# Tuning a minibinder against an autophagy-related protein

The target was an autophagy-related protein from a viral metagenome, possibly a single domain of it.

Target sequence: MPQKSSSSSYKNTTTFEERLQKSTKMTSLYPDRIPVIVEMSSSSASYNTYIASSHKVKYLVPYDITMGQFIKILRDKVKIEPVTALFFFINNKLFPIITPIGDIYKEHRDEDGFLYIEFCEESTFG

Starting binder: QEEEYVFEKTPYGIYILHIRLVPDPETGGYREVTEPYYLYRDENGEMVIIPAEEFEELLKKQQ

Structure prediction before any mutation:
């Protein structure tokens, strides 16, 4: 039984029905946008600091925005130093930076209607 | 407490609308606070995010 436990703060603090209702409302208000949740991986060295700040942020992304464009926006938002390598995962997979978010959403959206992106730091010092 | 980012593709870059709902003590409810930005590629090929007002001033100077 290879069921991965959810590490999502959003999923752990909300019910499925609440999340489905929210994603449905977001796509009703913005029909050509993808609702996206972005969270730091619990395995990241900065996780405890990140979770303590308790930001509830949701993104509404056009279908044809690429992973590379979206990652640039995310890096500036989280204000992590430019030398720190970050890895962005969707369902434990990495995607080429030229991949449109909409293509990923079609195959990897959660049952609650959101696309979940998880990121972690690569520590270069130990 | 809740924040949303709404993106829109434009010919000059990606428009980014940052939306927050904050308590409004004057009415007892909530009010929407918005901050718009653009993501664009500069002359060196670097992707840059700046406030929308600043980017719109750049565009006016190019007329």
């Amino acid at each position: 039984m290879p069921q991965k436990s959810s590490s999502s703060s959003y999923k752990n603090t909300t019910t499925f029905e609440e999340r489905l209702q929210k994603s449905t409302k977001m796509t009703s208000l913005y029909p050509d946008r993808i609702p996206v949740i972005v969270e730091m991986s619990s395995s990241s060295a900065s996780y405890n600091t990140y979770i303590a700040s308790s930001h509830k942020v949701k993104y509404l992304v056009p279908y044809d925005i690429t992973m590379g464009q979206f990652i640039k926006i995310l890096r500036d938002k989280v204000k992590i130093e430019p030398v720190t390598a970050l890895f962005f995962f969707i369902n434990n997979k990495l995607f080429p930076i030229i991949t449109p978010i909409g293509d990923i959403y079609k195959e990897h959206r959660d049952e609650d209607g959101f696309l979940y992106i998880e990121f972690c730091e690569e520590s270069t010092f130990g | 407490q809740e924040e949303e980012y709404v993106f829109e593709k434009t010919p000059y870059g990606i428009y980014i609308l940052h939306i927050r709902l904050v308590p409004d003590p004057e009415t007892g409810g909530y009010r929407e606070v918005t901050e718009p930005y653009y993501l664009y590629r500069d002359e060196n090929g670097e992707m840059v995010i700046i406030p929308a007002e600043e980017f719109e001033e750049l565009l006016k100077k190019q007329q």

All structures and binding effects described here were inferred by computation, not observed in experiments.

## Trial 1: E3I and M47F

In the starting binder, the first reference, Glu3 made backbone hydrogen bonds with target Lys56 and Lys58 and leaned on Val57. Binder Met47 lay against target Gln69 and Lys72, hydrogen-bonding to the latter through its backbone.

Once both swaps were made, the binder was predicted to grip far more loosely than the reference. No reliable bound structure emerged, so contacts could not explain the loss.

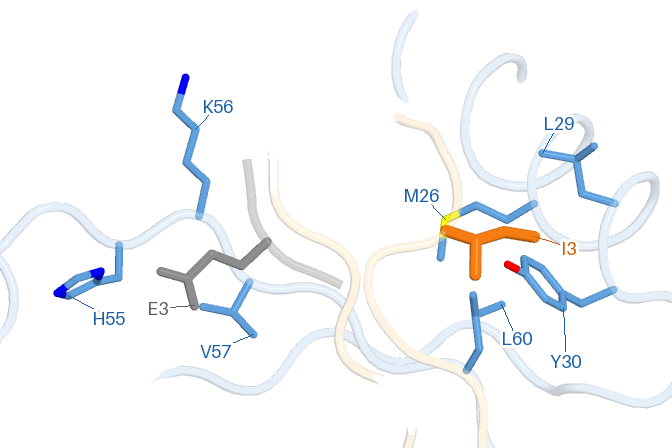
E3I laid onto the reference pose near target Lys56 and Val57, with the old side chain gray, the new one orange and target residues blue. Here and below, any dashes link polar atoms that lie close in one sampled model; some don't hold up in repeat predictions, and the text doesn't count them.

## Trial 2: E4D and M47R

Binder Glu4 formed a salt bridge with target Lys22, while binder Met47 touched target Gln69 and Lys72.

With these swaps, the binder was expected to bind worse, and its placement was uncertain. Aspartate's shorter reach, or arginine's positive charge near target Lys72, may have hurt.

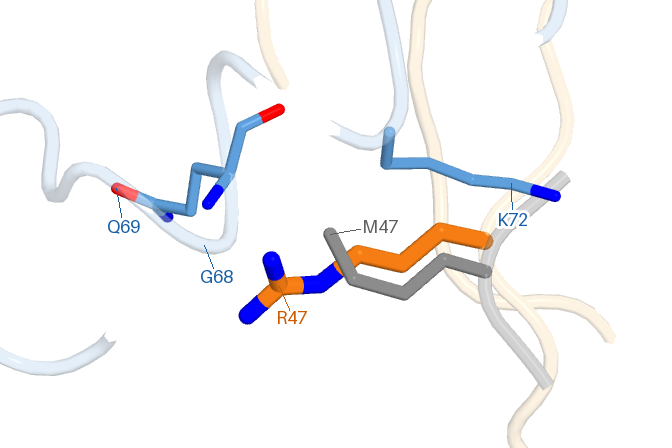
M47R beside target Gly68, Gln69 and Lys72.

## Trial 3: V6L and F7D

Binder Val6 rested on target Tyr30 and Leu60. Binder Phe7 nestled among target Tyr59, Val61, Pro62, Phe70 and Ile73, its backbone hydrogen-bonding to Arg33 and Leu60.

The predicted consequence was greatly weakened binding, with no dependable pose. Burying a charge in that hydrophobic pocket was probably costly, though the two swaps could not be separated.

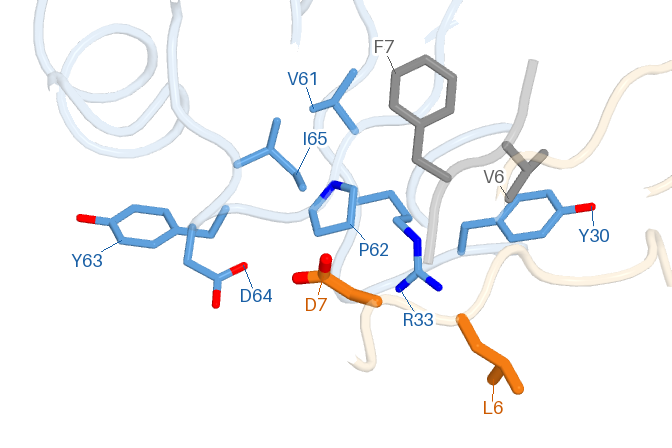
F7D and V6L laid onto the reference pose near target Tyr30, Arg33, Val61 and Pro62.

## Trial 4: V6P and L39F

Binder Val6, in the first strand, touched target Tyr30 and Leu60. Binder Leu39, in the third, met the target helix at Lys72 and Ile73.

After these swaps, the modelled grip was much looser, and the binder found no convincing position. Proline lacks a backbone NH and may have distorted the strand, while phenylalanine may have crowded the helix.

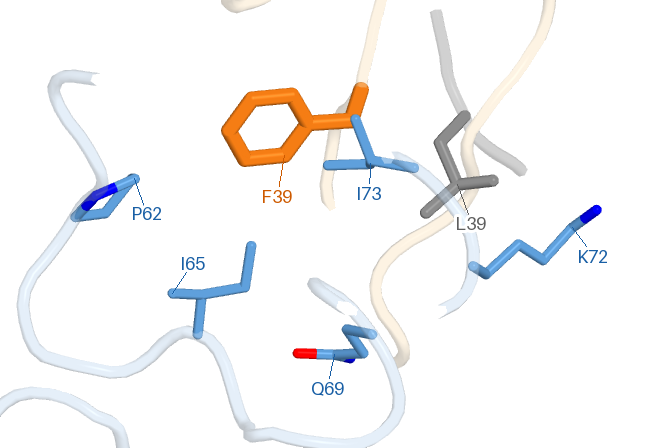
L39F near target Gln69, Lys72 and Ile73.

## Trial 5: F7S and M47P

Binder Phe7 occupied the pocket around target Val61, Phe70 and Ile73, and binder Met47 contacted target Gln69 and Lys72.

Given both swaps, the binder was predicted to bind worse. No trustworthy complex was obtained, but small, polar serine would plausibly have left the pocket underfilled.

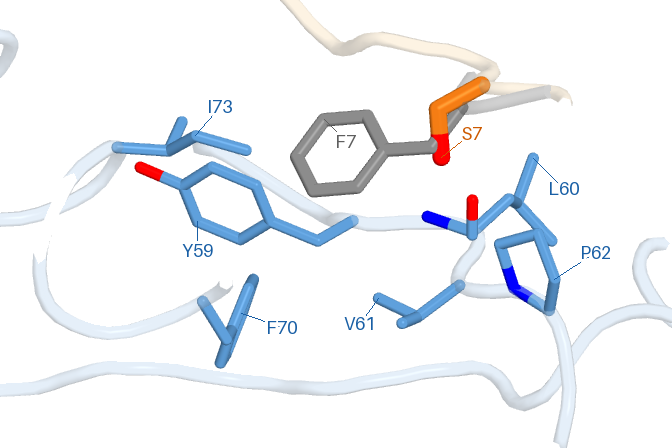
F7S laid onto the reference pose among target Val61, Phe70 and Ile73.

## Trial 6: V6L and I49N

Binder Val6 sat against target Tyr30 and Leu60, and binder Ile49, in the fourth strand, against target Ile73 and Asp76.

The computed consequence was weakened binding, again without a credible pose. Leucine favors strands less than valine does, and asparagine offers less nonpolar surface, so either could have contributed.

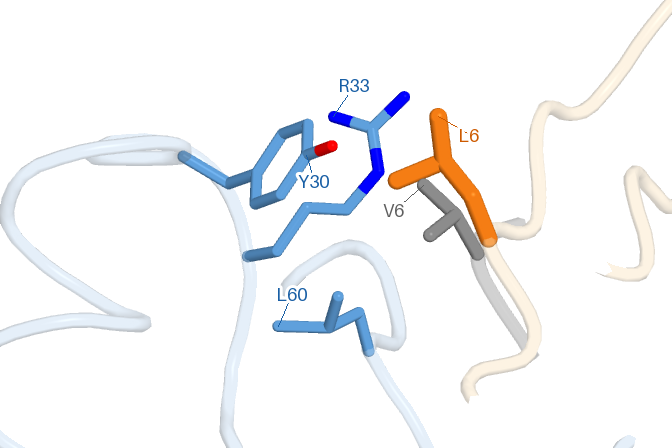
V6L beside target Tyr30, Arg33 and Leu60.

## Trial 7: E3N and E4L

Binder Glu3 paired through its backbone with target Lys56 and Lys58 and touched Val57. Binder Glu4 was salt-bridged to target Lys22.

Once these swaps were made, the binder was predicted to grip more tightly, and it became the reference. Asn3 kept its predecessor's contacts, while Leu4 settled against target Lys58 and Leu60. This nonpolar contact may have outweighed the lost salt bridge, although neither swap was tested alone. Elsewhere, binder Leu39 slipped off target Lys72.

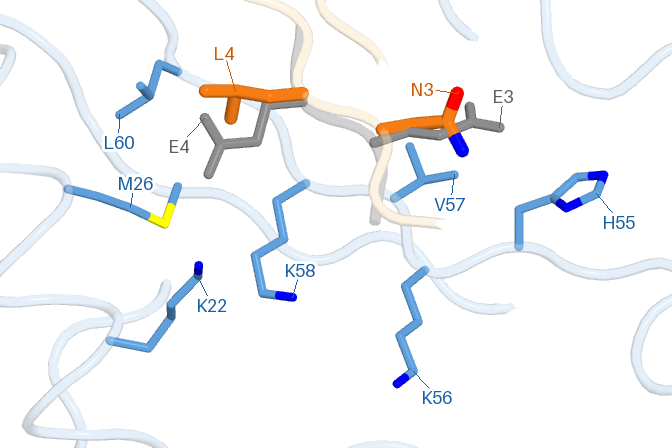
E3N and E4L near target Lys22, Val57, Lys58 and Leu60.

## Trial 8: L4Y and E8K

Binder Leu4 lay on target Lys58 and Leu60, whereas binder Glu8 only grazed target Arg33 and Pro62.

With this pair, the binder was expected to bind worse than the reference. Tyr4 hydrogen-bonded to target Lys22 and touched Met26 and Lys58, but left Leu60. Binder Lys8 stayed peripheral, though its charge may have been unwelcome near target Arg33.

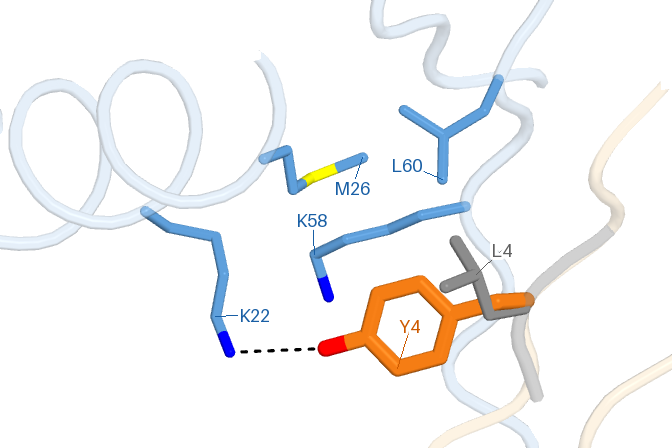
L4Y among target Lys22, Met26, Lys58 and Leu60.

## Trial 9: E2D and F7Y

Binder Glu2, in the opening loop, formed a salt bridge with target Lys22. Binder Phe7 filled the target's hydrophobic pocket.

The predicted consequence was sharply weakened binding, and no reliable arrangement appeared. The pocket may have had no room or partner for tyrosine's hydroxyl, though shortening the acid could also have mattered.

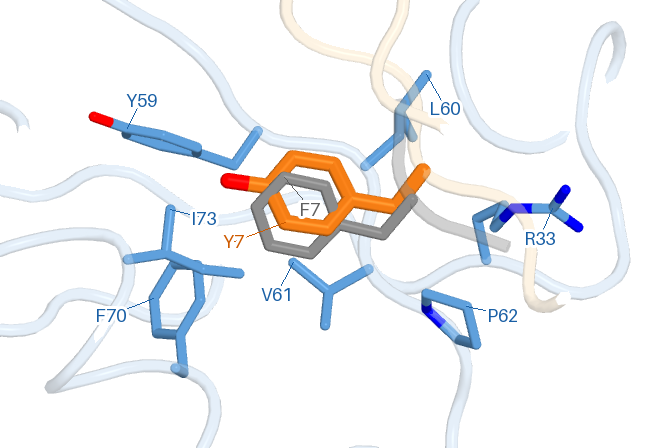
F7Y among target Tyr59, Val61, Phe70 and Ile73.

## Trial 10: L4I and I16V

Binder Leu4 touched target Lys58 and Leu60, and binder Ile16, in the second strand, touched target Ile73.

After both swaps, the binder was modelled to grip about as tightly as the reference, which was kept. Ile4 merely brushed the target, and Val16 had no lasting contact. Binder Ile49 left target Asp76, and binder Arg41 approached the like-charged target Lys72. A new salt bridge from binder Glu2 to target Lys58 may have offset these changes.

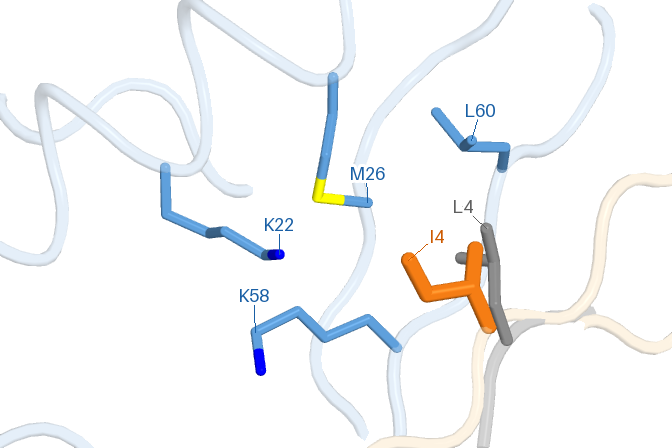
L4I near target Lys22, Met26, Lys58 and Leu60.

## Trial 11: N3F and Y5I

Binder Asn3 paired with target Lys56 and Lys58 and touched Val57. Binder Tyr5 made backbone hydrogen bonds with target Lys58 and Leu60 and lay against Val57, Tyr59 and Lys77.

With these swaps, the binder was predicted to bind worse. Both positions kept their partners, Phe3 added target His55, and binder Glu2 bridged to target Lys58. The contacts therefore did not explain the decline.

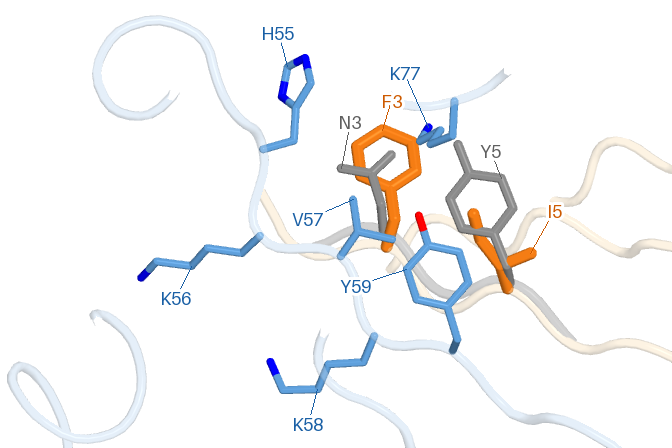
Y5I and N3F near target His55, Val57, Tyr59 and Lys77.

## Trial 12: I16V and M47F

Binder Ile16 rested on target Ile73. Binder Met47 touched target Lys72 and hydrogen-bonded to it through the backbone.

The expected consequence was weakened binding. Val16 scarcely reached target Ile73, and Phe47 stayed on target Lys72 without the hydrogen bond. Since I16V had been tolerated in trial 10, suspicion fell on phenylalanine, without proof.

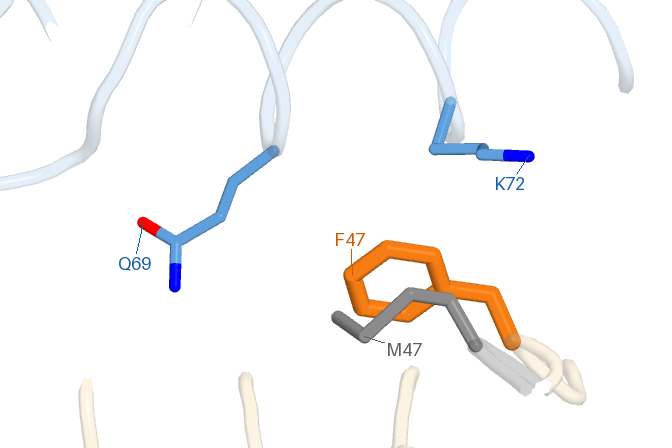
M47F beside target Gln69 and Lys72.

## Trial 13: F7I and M47P

Binder Phe7 contacted target Tyr59, Val61, Pro62, Phe70 and Ile73, while binder Met47 touched and hydrogen-bonded to target Lys72.

Once these swaps were made, the predicted grip was tighter, and this design became the reference. Ile7 kept the backbone bonds and every pocket contact except target Tyr59. Pro47 touched target Lys72 without the hydrogen bond, and binder Leu39 and Ile49 also gained contact with that lysine.

M47P had fared differently alongside serine in trial 5. That suggested the pocket needed a hydrophobic side chain, though not an aromatic one, but the backgrounds also differed at binder positions 3 and 4.

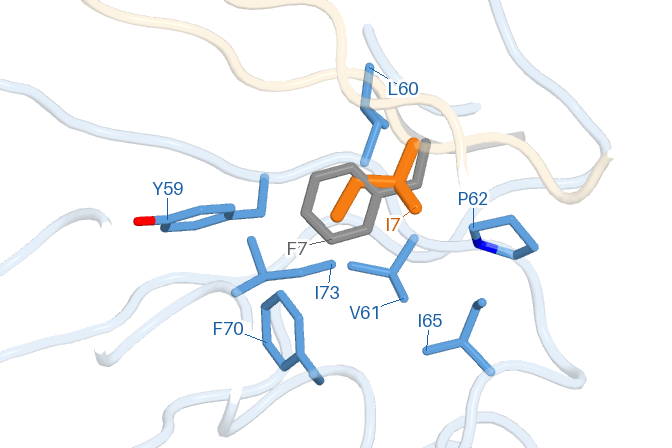
F7I among target Val61, Pro62, Ile65, Phe70 and Ile73.

## Trial 14: Q1A and L39F

Binder Gln1 only skimmed target His55 and Lys56, while binder Leu39 lay on target Lys72 and Ile73.

With this pair, the binder was expected to bind far worse. Ala1 remained marginal, and Phe39 kept leucine's partners. However, binder Pro47 and Ile49 lost target Lys72, and Ile49 also lost Ile73. Binder Ile14 reached target Ile73, and binder Arg41 neared target Lys72. The bulky ring probably displaced its neighbors, consistent with trial 4.

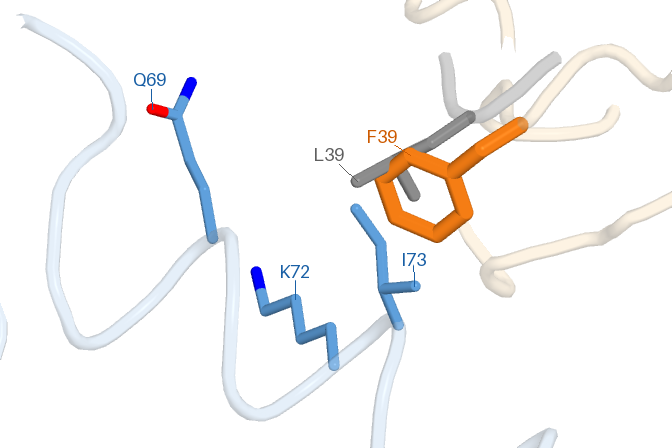
L39F against target Gln69, Lys72 and Ile73.

## Trial 15: L4S and K9I

Binder Leu4 rested on target Lys58 and Leu60. Binder Lys9 touched target Asp64 and Ile65, forming a salt bridge with the aspartate.

The computed consequence was greatly weakened binding. Ser4 hardly met the target, Ile9 kept only target Ile65, and the pose shifted. Binder Asn3 left target Val57, while binder Ile14 moved from target Ile65 and Gln69 to Ile73. Loosening the first strand at two places may have let it slide.

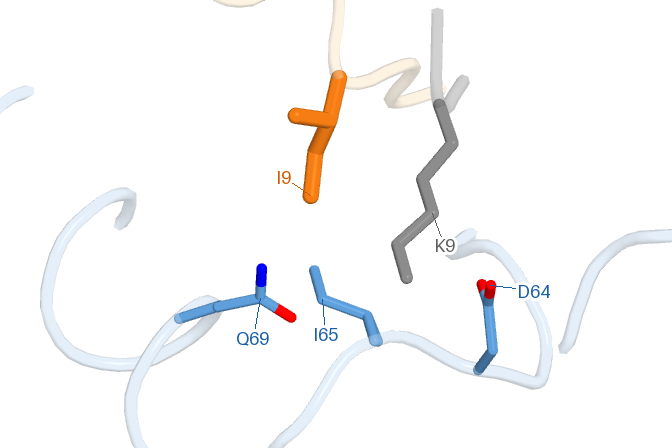
K9I near target Asp64, Ile65 and Gln69.

## Trial 16: N3L and I14Y

Binder Asn3 paired with target Lys56 and Lys58 beside Val57. Binder Ile14, in the second strand, touched target Ile65 and Gln69.

After these swaps, the modelled grip was far looser. Leu3 preserved the old contacts, but Tyr14 moved to target Ile73, which binder Ile16 lost. Binder Leu39 and Pro47 left target Lys72, while Pro47 and Arg41 gained target Asp76. Tyrosine's bulk may have disturbed the fit against the helix.

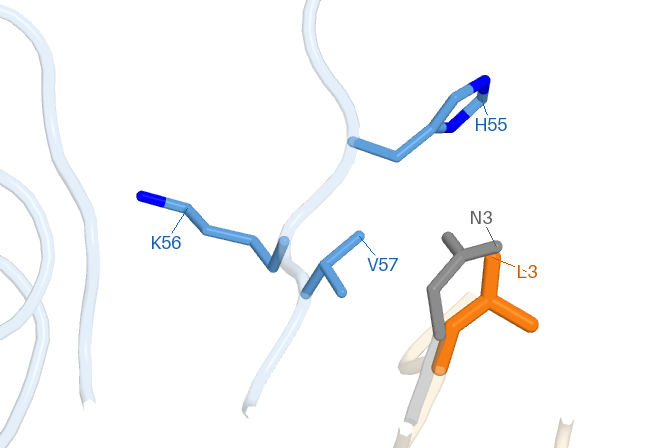
N3L near target His55, Lys56 and Val57.

## Trial 17: V6I and R41E

Binder Val6 lay on target Tyr30 and Leu60. Binder Arg41, in the third strand, had no persistent target contact.

With both swaps, the binder was predicted to bind better, and it became the reference. Ile6 kept valine's partners, and Glu41 formed a salt bridge with target Lys72. Binder Glu2 gained target Lys56, while binder Ile49 lost target Lys72 and Ile73. The charge reversal plausibly replaced occasional repulsion with attraction, though isoleucine's added bulk may also have helped.

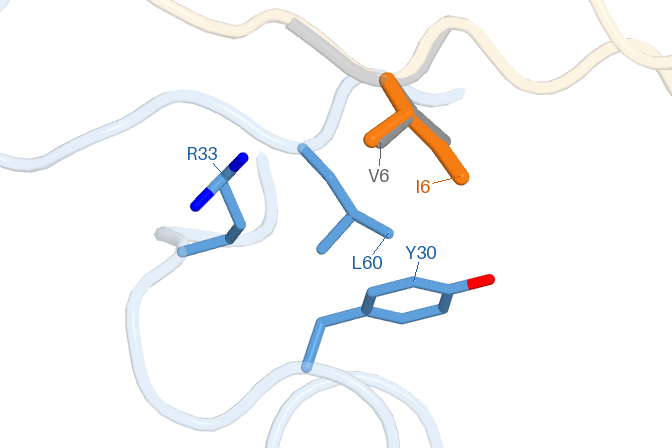
V6I beside target Tyr30, Arg33 and Leu60.

## The final design

The best design came from trial 17 and carried E3N, E4L, V6I, F7I, R41E and M47P. It was predicted to bind far better than the start, with a confidently modelled interface.

Final binder: QENLYIIEKTPYGIYILHIRLVPDPETGGYREVTEPYYLYEDENGEPVIIPAEEFEELLKKQQ

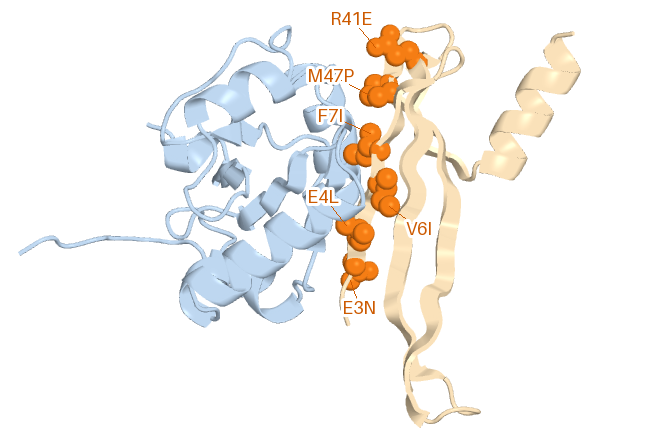
The final complex, with the target pale blue, the binder pale orange and side chains that differ from the start as orange spheres.

## What this target wants from a binder

The predictions favored a binder strand pairing with target Lys56, Lys58 and Leu60 through the backbone at positions 3, 5 and 7. Position 7 suited isoleucine or phenylalanine in the pocket around target Val61, Phe70 and Ile73. Along that strand, they favored Asn3, leucine or isoleucine at 4, Tyr5, valine or isoleucine at 6, and Lys9 near target Asp64 and Ile65.

Against the target helix, they favored aliphatic side chains at binder positions 14, 16, 39 and 49, with Pro47 and an acidic residue at 41 facing target Lys72.

The predictions disfavored designs with polar groups at binder position 7, large hydrophobic residues at 3, leucine or proline at 6, or aromatic rings at 14, 39 and 47. Because every swap came with a partner, these single-position preferences remained inferences.